User: A methionine on a helix of Bacillaceae propanoyl-CoA C-acyltransferase sits at the centre of the site this minibinder covers. How do the two meet?

Target: MAEQSVHNMWQTIEEKLKNNPAPHQNMQGVYEVQLKDETDGVYQLEFDHGEITVYTTKEKEPLCILKMKTAHFNAFLKGELNSTTAFMTGKLKIDGQIGQALKLDQLLKQYDFSDI

Starting binder: DLTNEERIANAEEIIEKYGDKKGKKLGKQFVKDFKKKDPKSDKELVDFKIKEFKKVKKMGDPKVMRFFARLLAGRAGESEQIIDNFLEVLLNF

Folding the sequences together gives this model.
Amino acid sequence: MAEQSVHNMWQTIEEKLKNNPAPHQNMQGVYEVQLKDETDGVYQLEFDHGEITVYTTKEKEPLCILKMKTAHFNAFLKGELNSTTAFMTGKLKIDGQIGQALKLDQLLKQYDFSDI
Amino acid sequence: DLTNEERIANAEEIIEKYGDKKGKKLGKQFVKDFKKKDPKSDKELVDFKIKEFKKVKKMGDPKVMRFFARLLAGRAGESEQIIDNFLEVLLNF
Repeated sequence: MAEQSVHNMWQTIEEKLKNNPAPHQNMQGVYEVQLKDETDGVYQLEFDHGEITVYTTKEKEPLCILKMKTAHFNAFLKGELNSTTAFMTGKLKIDGQIGQALKLDQLLKQYDFSDI
Repeated sequence: DLTNEERIANAEEIIEKYGDKKGKKLGKQFVKDFKKKDPKSDKELVDFKIKEFKKVKKMGDPKVMRFFARLLAGRAGESEQIIDNFLEVLLNF
């Protein structure tokens, strides 16, 4: 059940990003999300100039790694958890290029994830 | 989702493991101030952290600022890159 819900969440993310590629036309590279409360909870978003691929395993070297619990990541996507608040409270940890994490944050805010 | 008791325990561990003489003194005062404030919400916690960092930023000591970035990040054993990223964000408040 929880595993199915997480996979459905990532499927929805991929679908929305594929259905509207304009916001990520200028992005290239891999962004990794680690869901701290999930066994093997490593997911990667690869952008290539309007193309998006989601991996459910570590496939490539990421530009940055976002580390969160699943519930916090879900709330973040829904706009219920502000990224500054998440960062300052330790709910979001960023390893690697913080500027790239900001790019990902700004991108995801252009989509409506309220249905997740 | 740490309790304030857990945040205090983590802070005390960081002070013991990473604090030099000056850092231990300032860290102990930070714990006293945190206990008194007893933040009840994410907003109060964030406001407290920003206020505390601004005090140490005025001192102008890079070692103290980095020690407080570690203290405010809130867990011993965080990678140095995570601490560097946290310090970068704090310096822009």

Model: All structures and effects here come from computer prediction, not measurement. That methionine, target M88, lies against binder V46 and K49 in helix 3, F86 and L90 in helix 5, and the terminal F93. Its neighbour, target F87, meets binder F86 and V89. Around this hydrophobic patch, binder D1 and D42 form salt bridges with target K91, and binder E78 with target K93.

User: That is our working design, then. What do the binder swaps L45F and R75V do?

Model: They are predicted to be strongly deleterious. Originally, L45 in helix 3 grazes target T89, and loop residue R75 sits near the like-charged target K93. Removing that repulsion sounds helpful, but the variant cannot be placed reliably, so no new contacts explain the result.

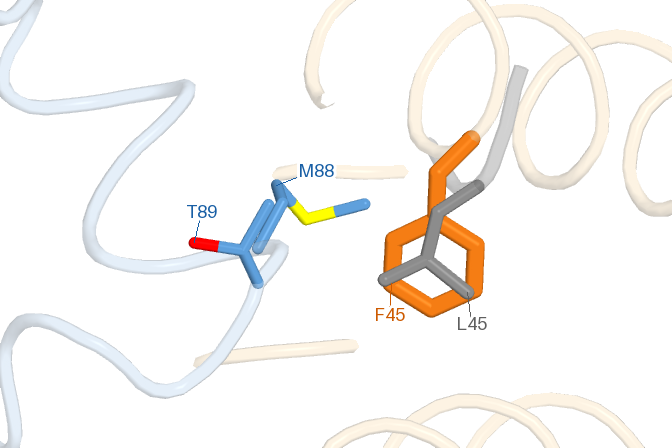
L45F is shown beside target M88 and T89, with the old side chain gray, the new one orange and target residues blue. Throughout, dashed lines are the polar contacts of just the one model drawn; the discussion ignores those that don't recur across predictions.

User: What about D1N with E78W, both in loops?

Model: This step is also predicted to be strongly deleterious. It removes the charges that pair with target K91 and K93, and alters the residue hydrogen-bonded to target H72. Lost attraction may matter, though the variant has no dependable pose to inspect.

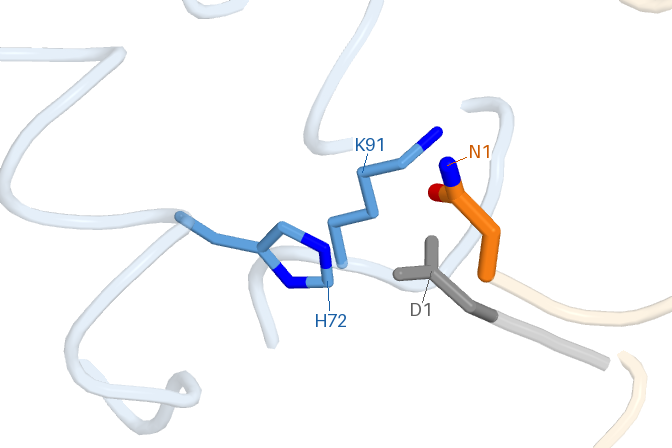
D1N is shown with target H72 and K91.

User: And L45I with L90F?

Model: The prediction is neutral, so the working design stays. I45 skims target T89 as leucine does, and F90 keeps the contact with target M88. Binder I50 gains M88 while F86 loses it, suggesting an even exchange of hydrophobic packing.

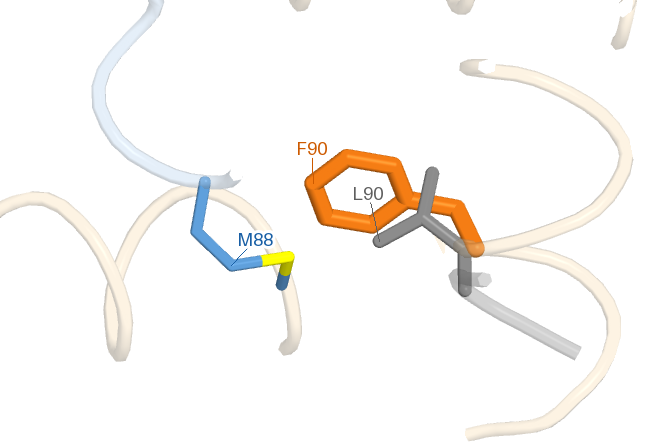
L90F appears beside target M88.

User: How do the loop swaps G77D and E78I fare?

Model: They are predicted to be beneficial, and both enter the working design. Position 77 has no lasting target contact either way. I78 gives up the salt bridge to target K93 and brushes target F87. The binder shifts: its A73 now rests on F87, R75 lies against K93, and R7 hydrogen-bonds to the target T89 backbone, while N85 loses its bonds to the target backbone. The gain may come from this reseating.

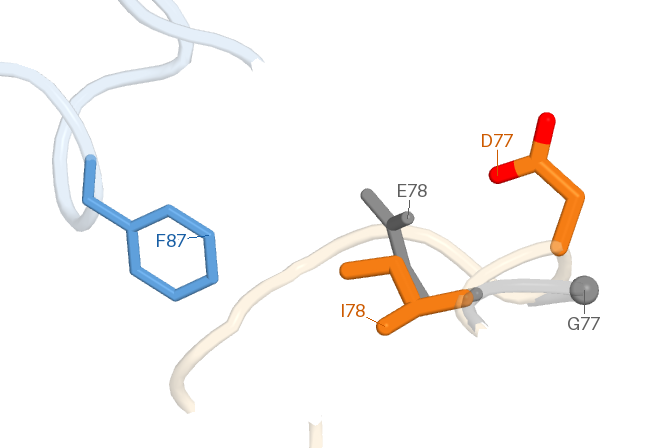
E78I and G77D are shown with target F87, the old binder laid onto the new pose.

User: From there, what happens with D42E and N85F?

Model: A strongly deleterious effect is predicted. In helix 3, E42 keeps the salt bridge to target K91 and adds target T85. In helix 5, F85 leaves target Q97 for I98 and L102. However, binder V46 loses target T85 and M88, so the larger side chains may pry the central patch apart.

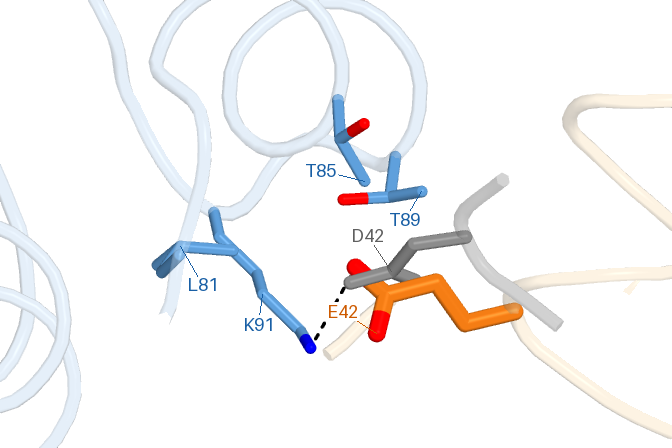
D42E is drawn with target L81, T85, T89 and K91.

User: What about L45F with I82F?

Model: The pair is predicted to be deleterious. F45 still meets target T89, while position 82 in helix 5 keeps target F87 and trades G96 for I94 and I98. Binder R7 loses its hydrogen bond to T89, perhaps because the added bulk disturbs the fit.

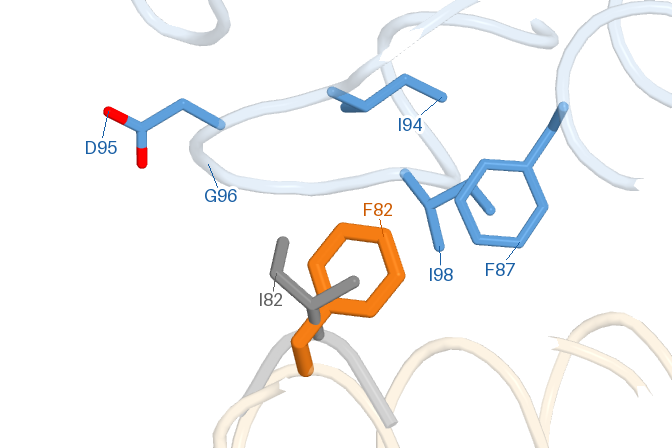
I82F is shown among target F87, I94, D95, G96 and I98.

User: And A11V, L72F and I82D together?

Model: These too are predicted to be deleterious. Position 11 in helix 1 stays clear of the target, and position 72 in helix 4 loses its faint touch on target M88. D82 only grazes target F87 and I94, whereas isoleucine sits against F87 and G96. A charge plausibly suits this greasy spot poorly, although the swap is not isolated.

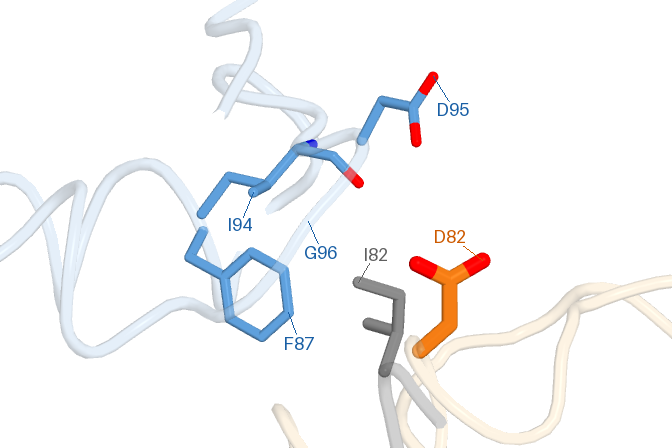
I82D appears with target F87, I94, D95 and G96.

User: What do A73G and L90F bring?

Model: Their predicted effect is strongly deleterious. Without its methyl group, position 73 in helix 4 scarcely reaches target F87, while F90 exchanges a light touch on target M88 for T84. L90F also features in the neutral step, which casts suspicion on glycine, but the pose there differs.

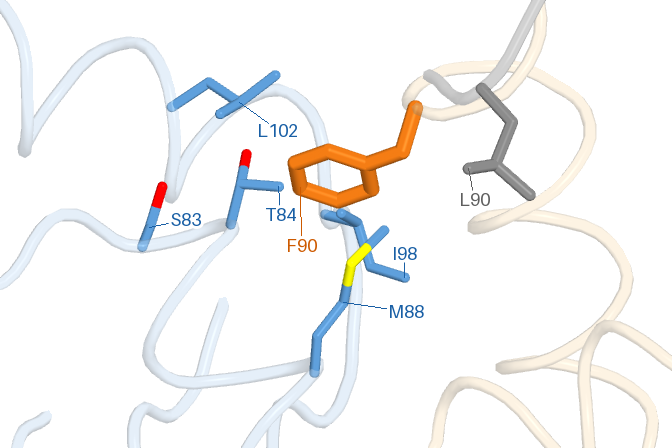
L90F is drawn with target S83, T84, M88, I98 and L102.

User: How about V46F, R75L and I82D?

Model: This combination is predicted to be strongly deleterious. F46 retains target T85 and M88, and L75 moves from target K93 to F87. D82 leaves F87 and hydrogen-bonds to the target I98 backbone, while binder D1 loses its bond to target H72. The new bond may not repay the cost of partly burying a carboxylate.

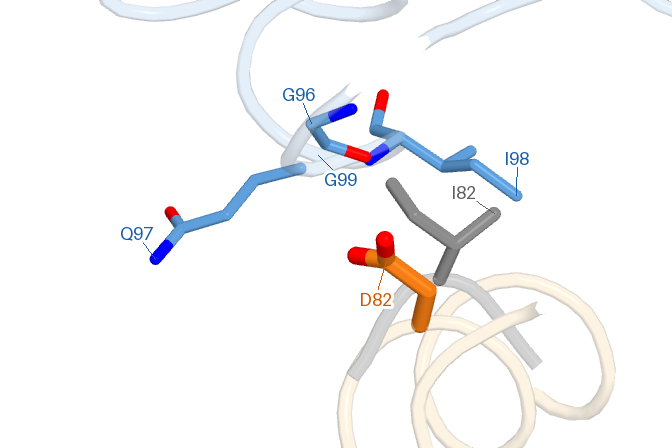
I82D is shown with target G96, Q97, I98 and G99, the old binder laid onto the new pose.

User: What follows from R7E and V46S?

Model: The prediction is again strongly deleterious. In helix 1, glutamate cannot donate arginine's hydrogen bond to the target T89 backbone. The small, polar S46 keeps target T85 but loses M88. Either loss could contribute.

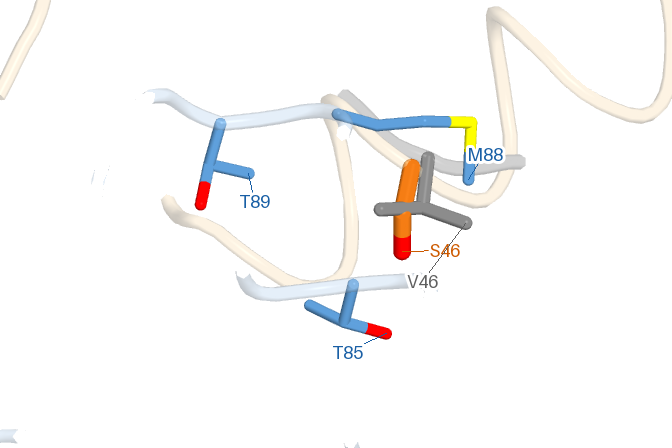
V46S appears beside target T85, M88 and T89.

User: And D1H with K49W?

Model: Together they are predicted to be strongly deleterious. In the working design, D1 hydrogen-bonds to target H72, and K49 both lies along target M88 and bonds to its backbone. A rigid tryptophan may not manage both jobs, but the variant's placement is too uncertain to tell.

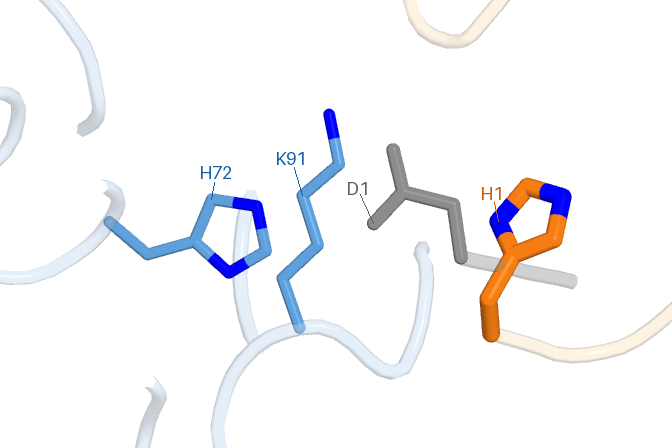
D1H is shown with target H72 and K91.

User: What about D42Y, K49Q and F86L?

Model: A strongly deleterious result is predicted. Tyrosine removes the charge facing target K91, glutamine shortens the reach toward target M88, and leucine replaces the ring spanning target F87 and M88. No trustworthy pose emerges, and the blame cannot be divided.

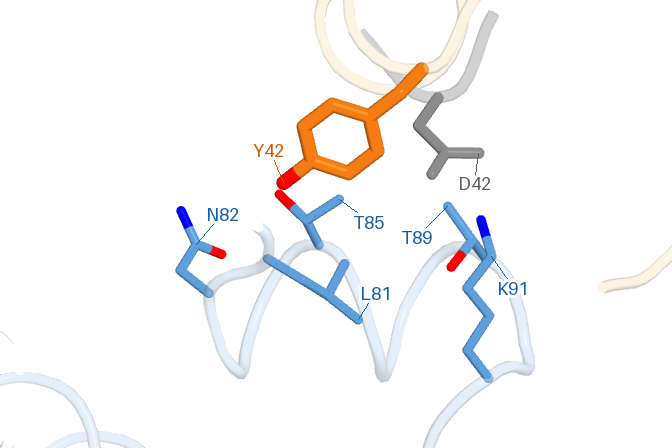
D42Y is drawn with target L81, N82, T85, T89 and K91, the variant laid onto the earlier design's pose.

User: How do D42E and L45I do together?

Model: They are predicted to be deleterious. E42 keeps its salt bridge and adds a hydrogen bond to target T89, but I45 loses T89. Binder V46 also leaves target M88, as in the other D42E step, hinting that the longer acid displaces helix 3.

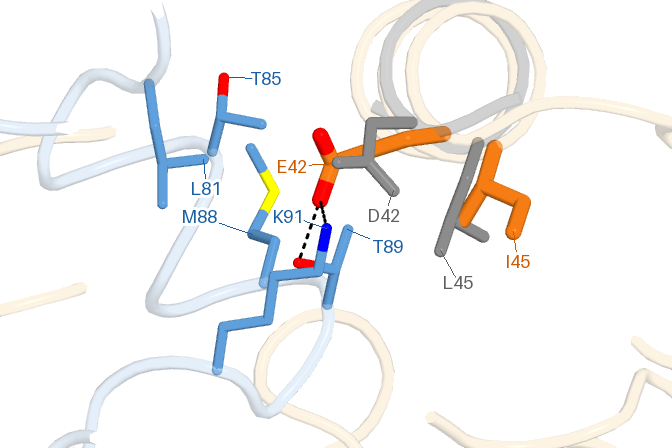
D42E and L45I appear with target L81, T85, M88, T89 and K91.

User: What about V46W with V89H?

Model: This step is predicted to be strongly deleterious. V46 nestles against target T85 and M88, while V89 in helix 5 lightly meets target T84 and I98. Tryptophan may be too large, though without a reliable pose that remains a guess.

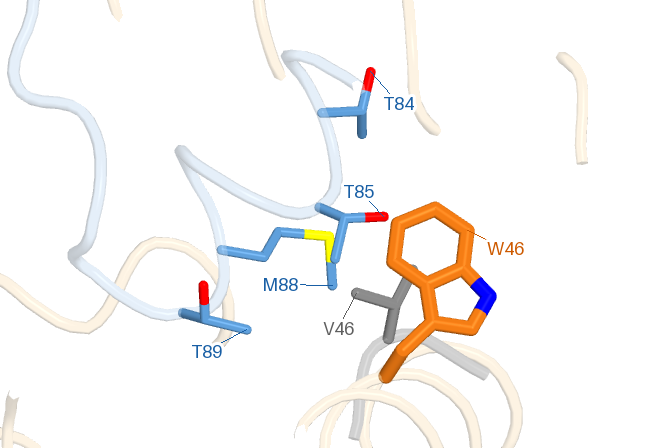
V46W is shown with target T84, T85, M88 and T89.

User: And I82L with N85Q?

Model: The pair is predicted to be beneficial and joins the working design. L82 keeps target F87 and reaches I98 in place of G96. Q85 retains target Q97 while adding packing and a backbone hydrogen bond at I98. A reshaped hydrophobe and a longer amide seem to engage I98 without sacrificing the central patch.

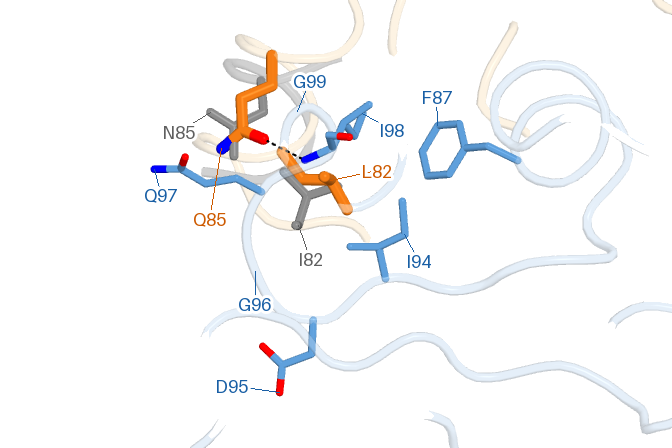
I82L and N85Q are drawn with target F87 and the stretch from I94 to G99.

User: What do D38N, L72A and S79P do?

Model: They are predicted to be beneficial, and all are carried forward. Loop positions 38 and 79 make no persistent target contact before or after, and A72 grazes target M88 as leucine does. Proline might stiffen its loop, but the contacts do not explain the gain.

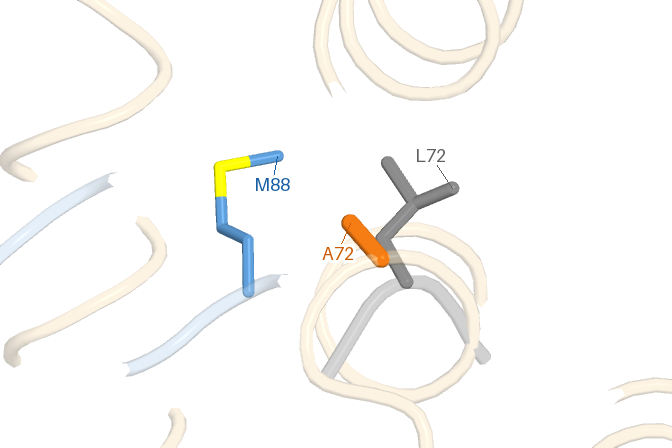
L72A appears beside target M88.

User: Which design comes out best overall?

Model: The one carrying D38N, L72A, G77D, E78I, S79P, I82L and N85Q. Together these swaps are predicted to be strongly beneficial relative to the start, and the interface is modelled with confidence.

Final binder: DLTNEERIANAEEIIEKYGDKKGKKLGKQFVKDFKKKNPKSDKELVDFKIKEFKKVKKMGDPKVMRFFARLAAGRADIPEQLIDQFLEVLLNF

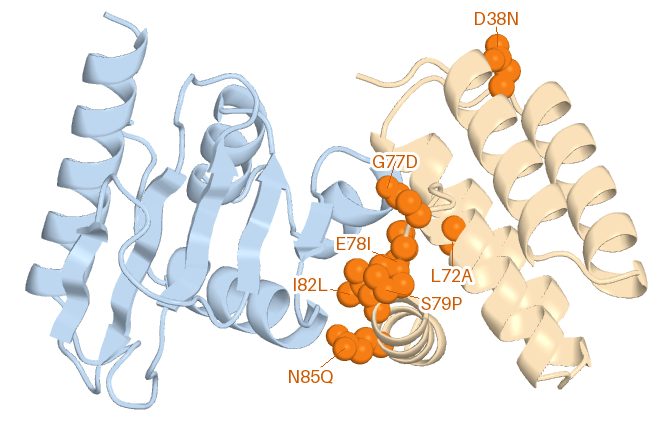
The whole final complex shows the target in pale blue and the binder in pale orange, with side chains that differ from the start as orange spheres.

User: So what does this target want from a binder?

Model: The predictions favor close hydrophobic cover of target F87, M88 and I98: compact side chains at binder V46 and A73, aliphatic ones at I78 and L82, and an aromatic ring at F86, with L45 against target T89 alongside. They also favor binder R7, K49 and Q85 as long hydrogen-bonding partners for the target backbone at T89, M88 and I98 respectively, plus a short acid, D42, facing target K91.

They disfavor bulky rings at binder positions 45, 46, 49, 82 and 85, an acid at 7 or 82, serine at 46 and glycine at 73. Because every step combines swaps, these preferences for individual positions are inferences.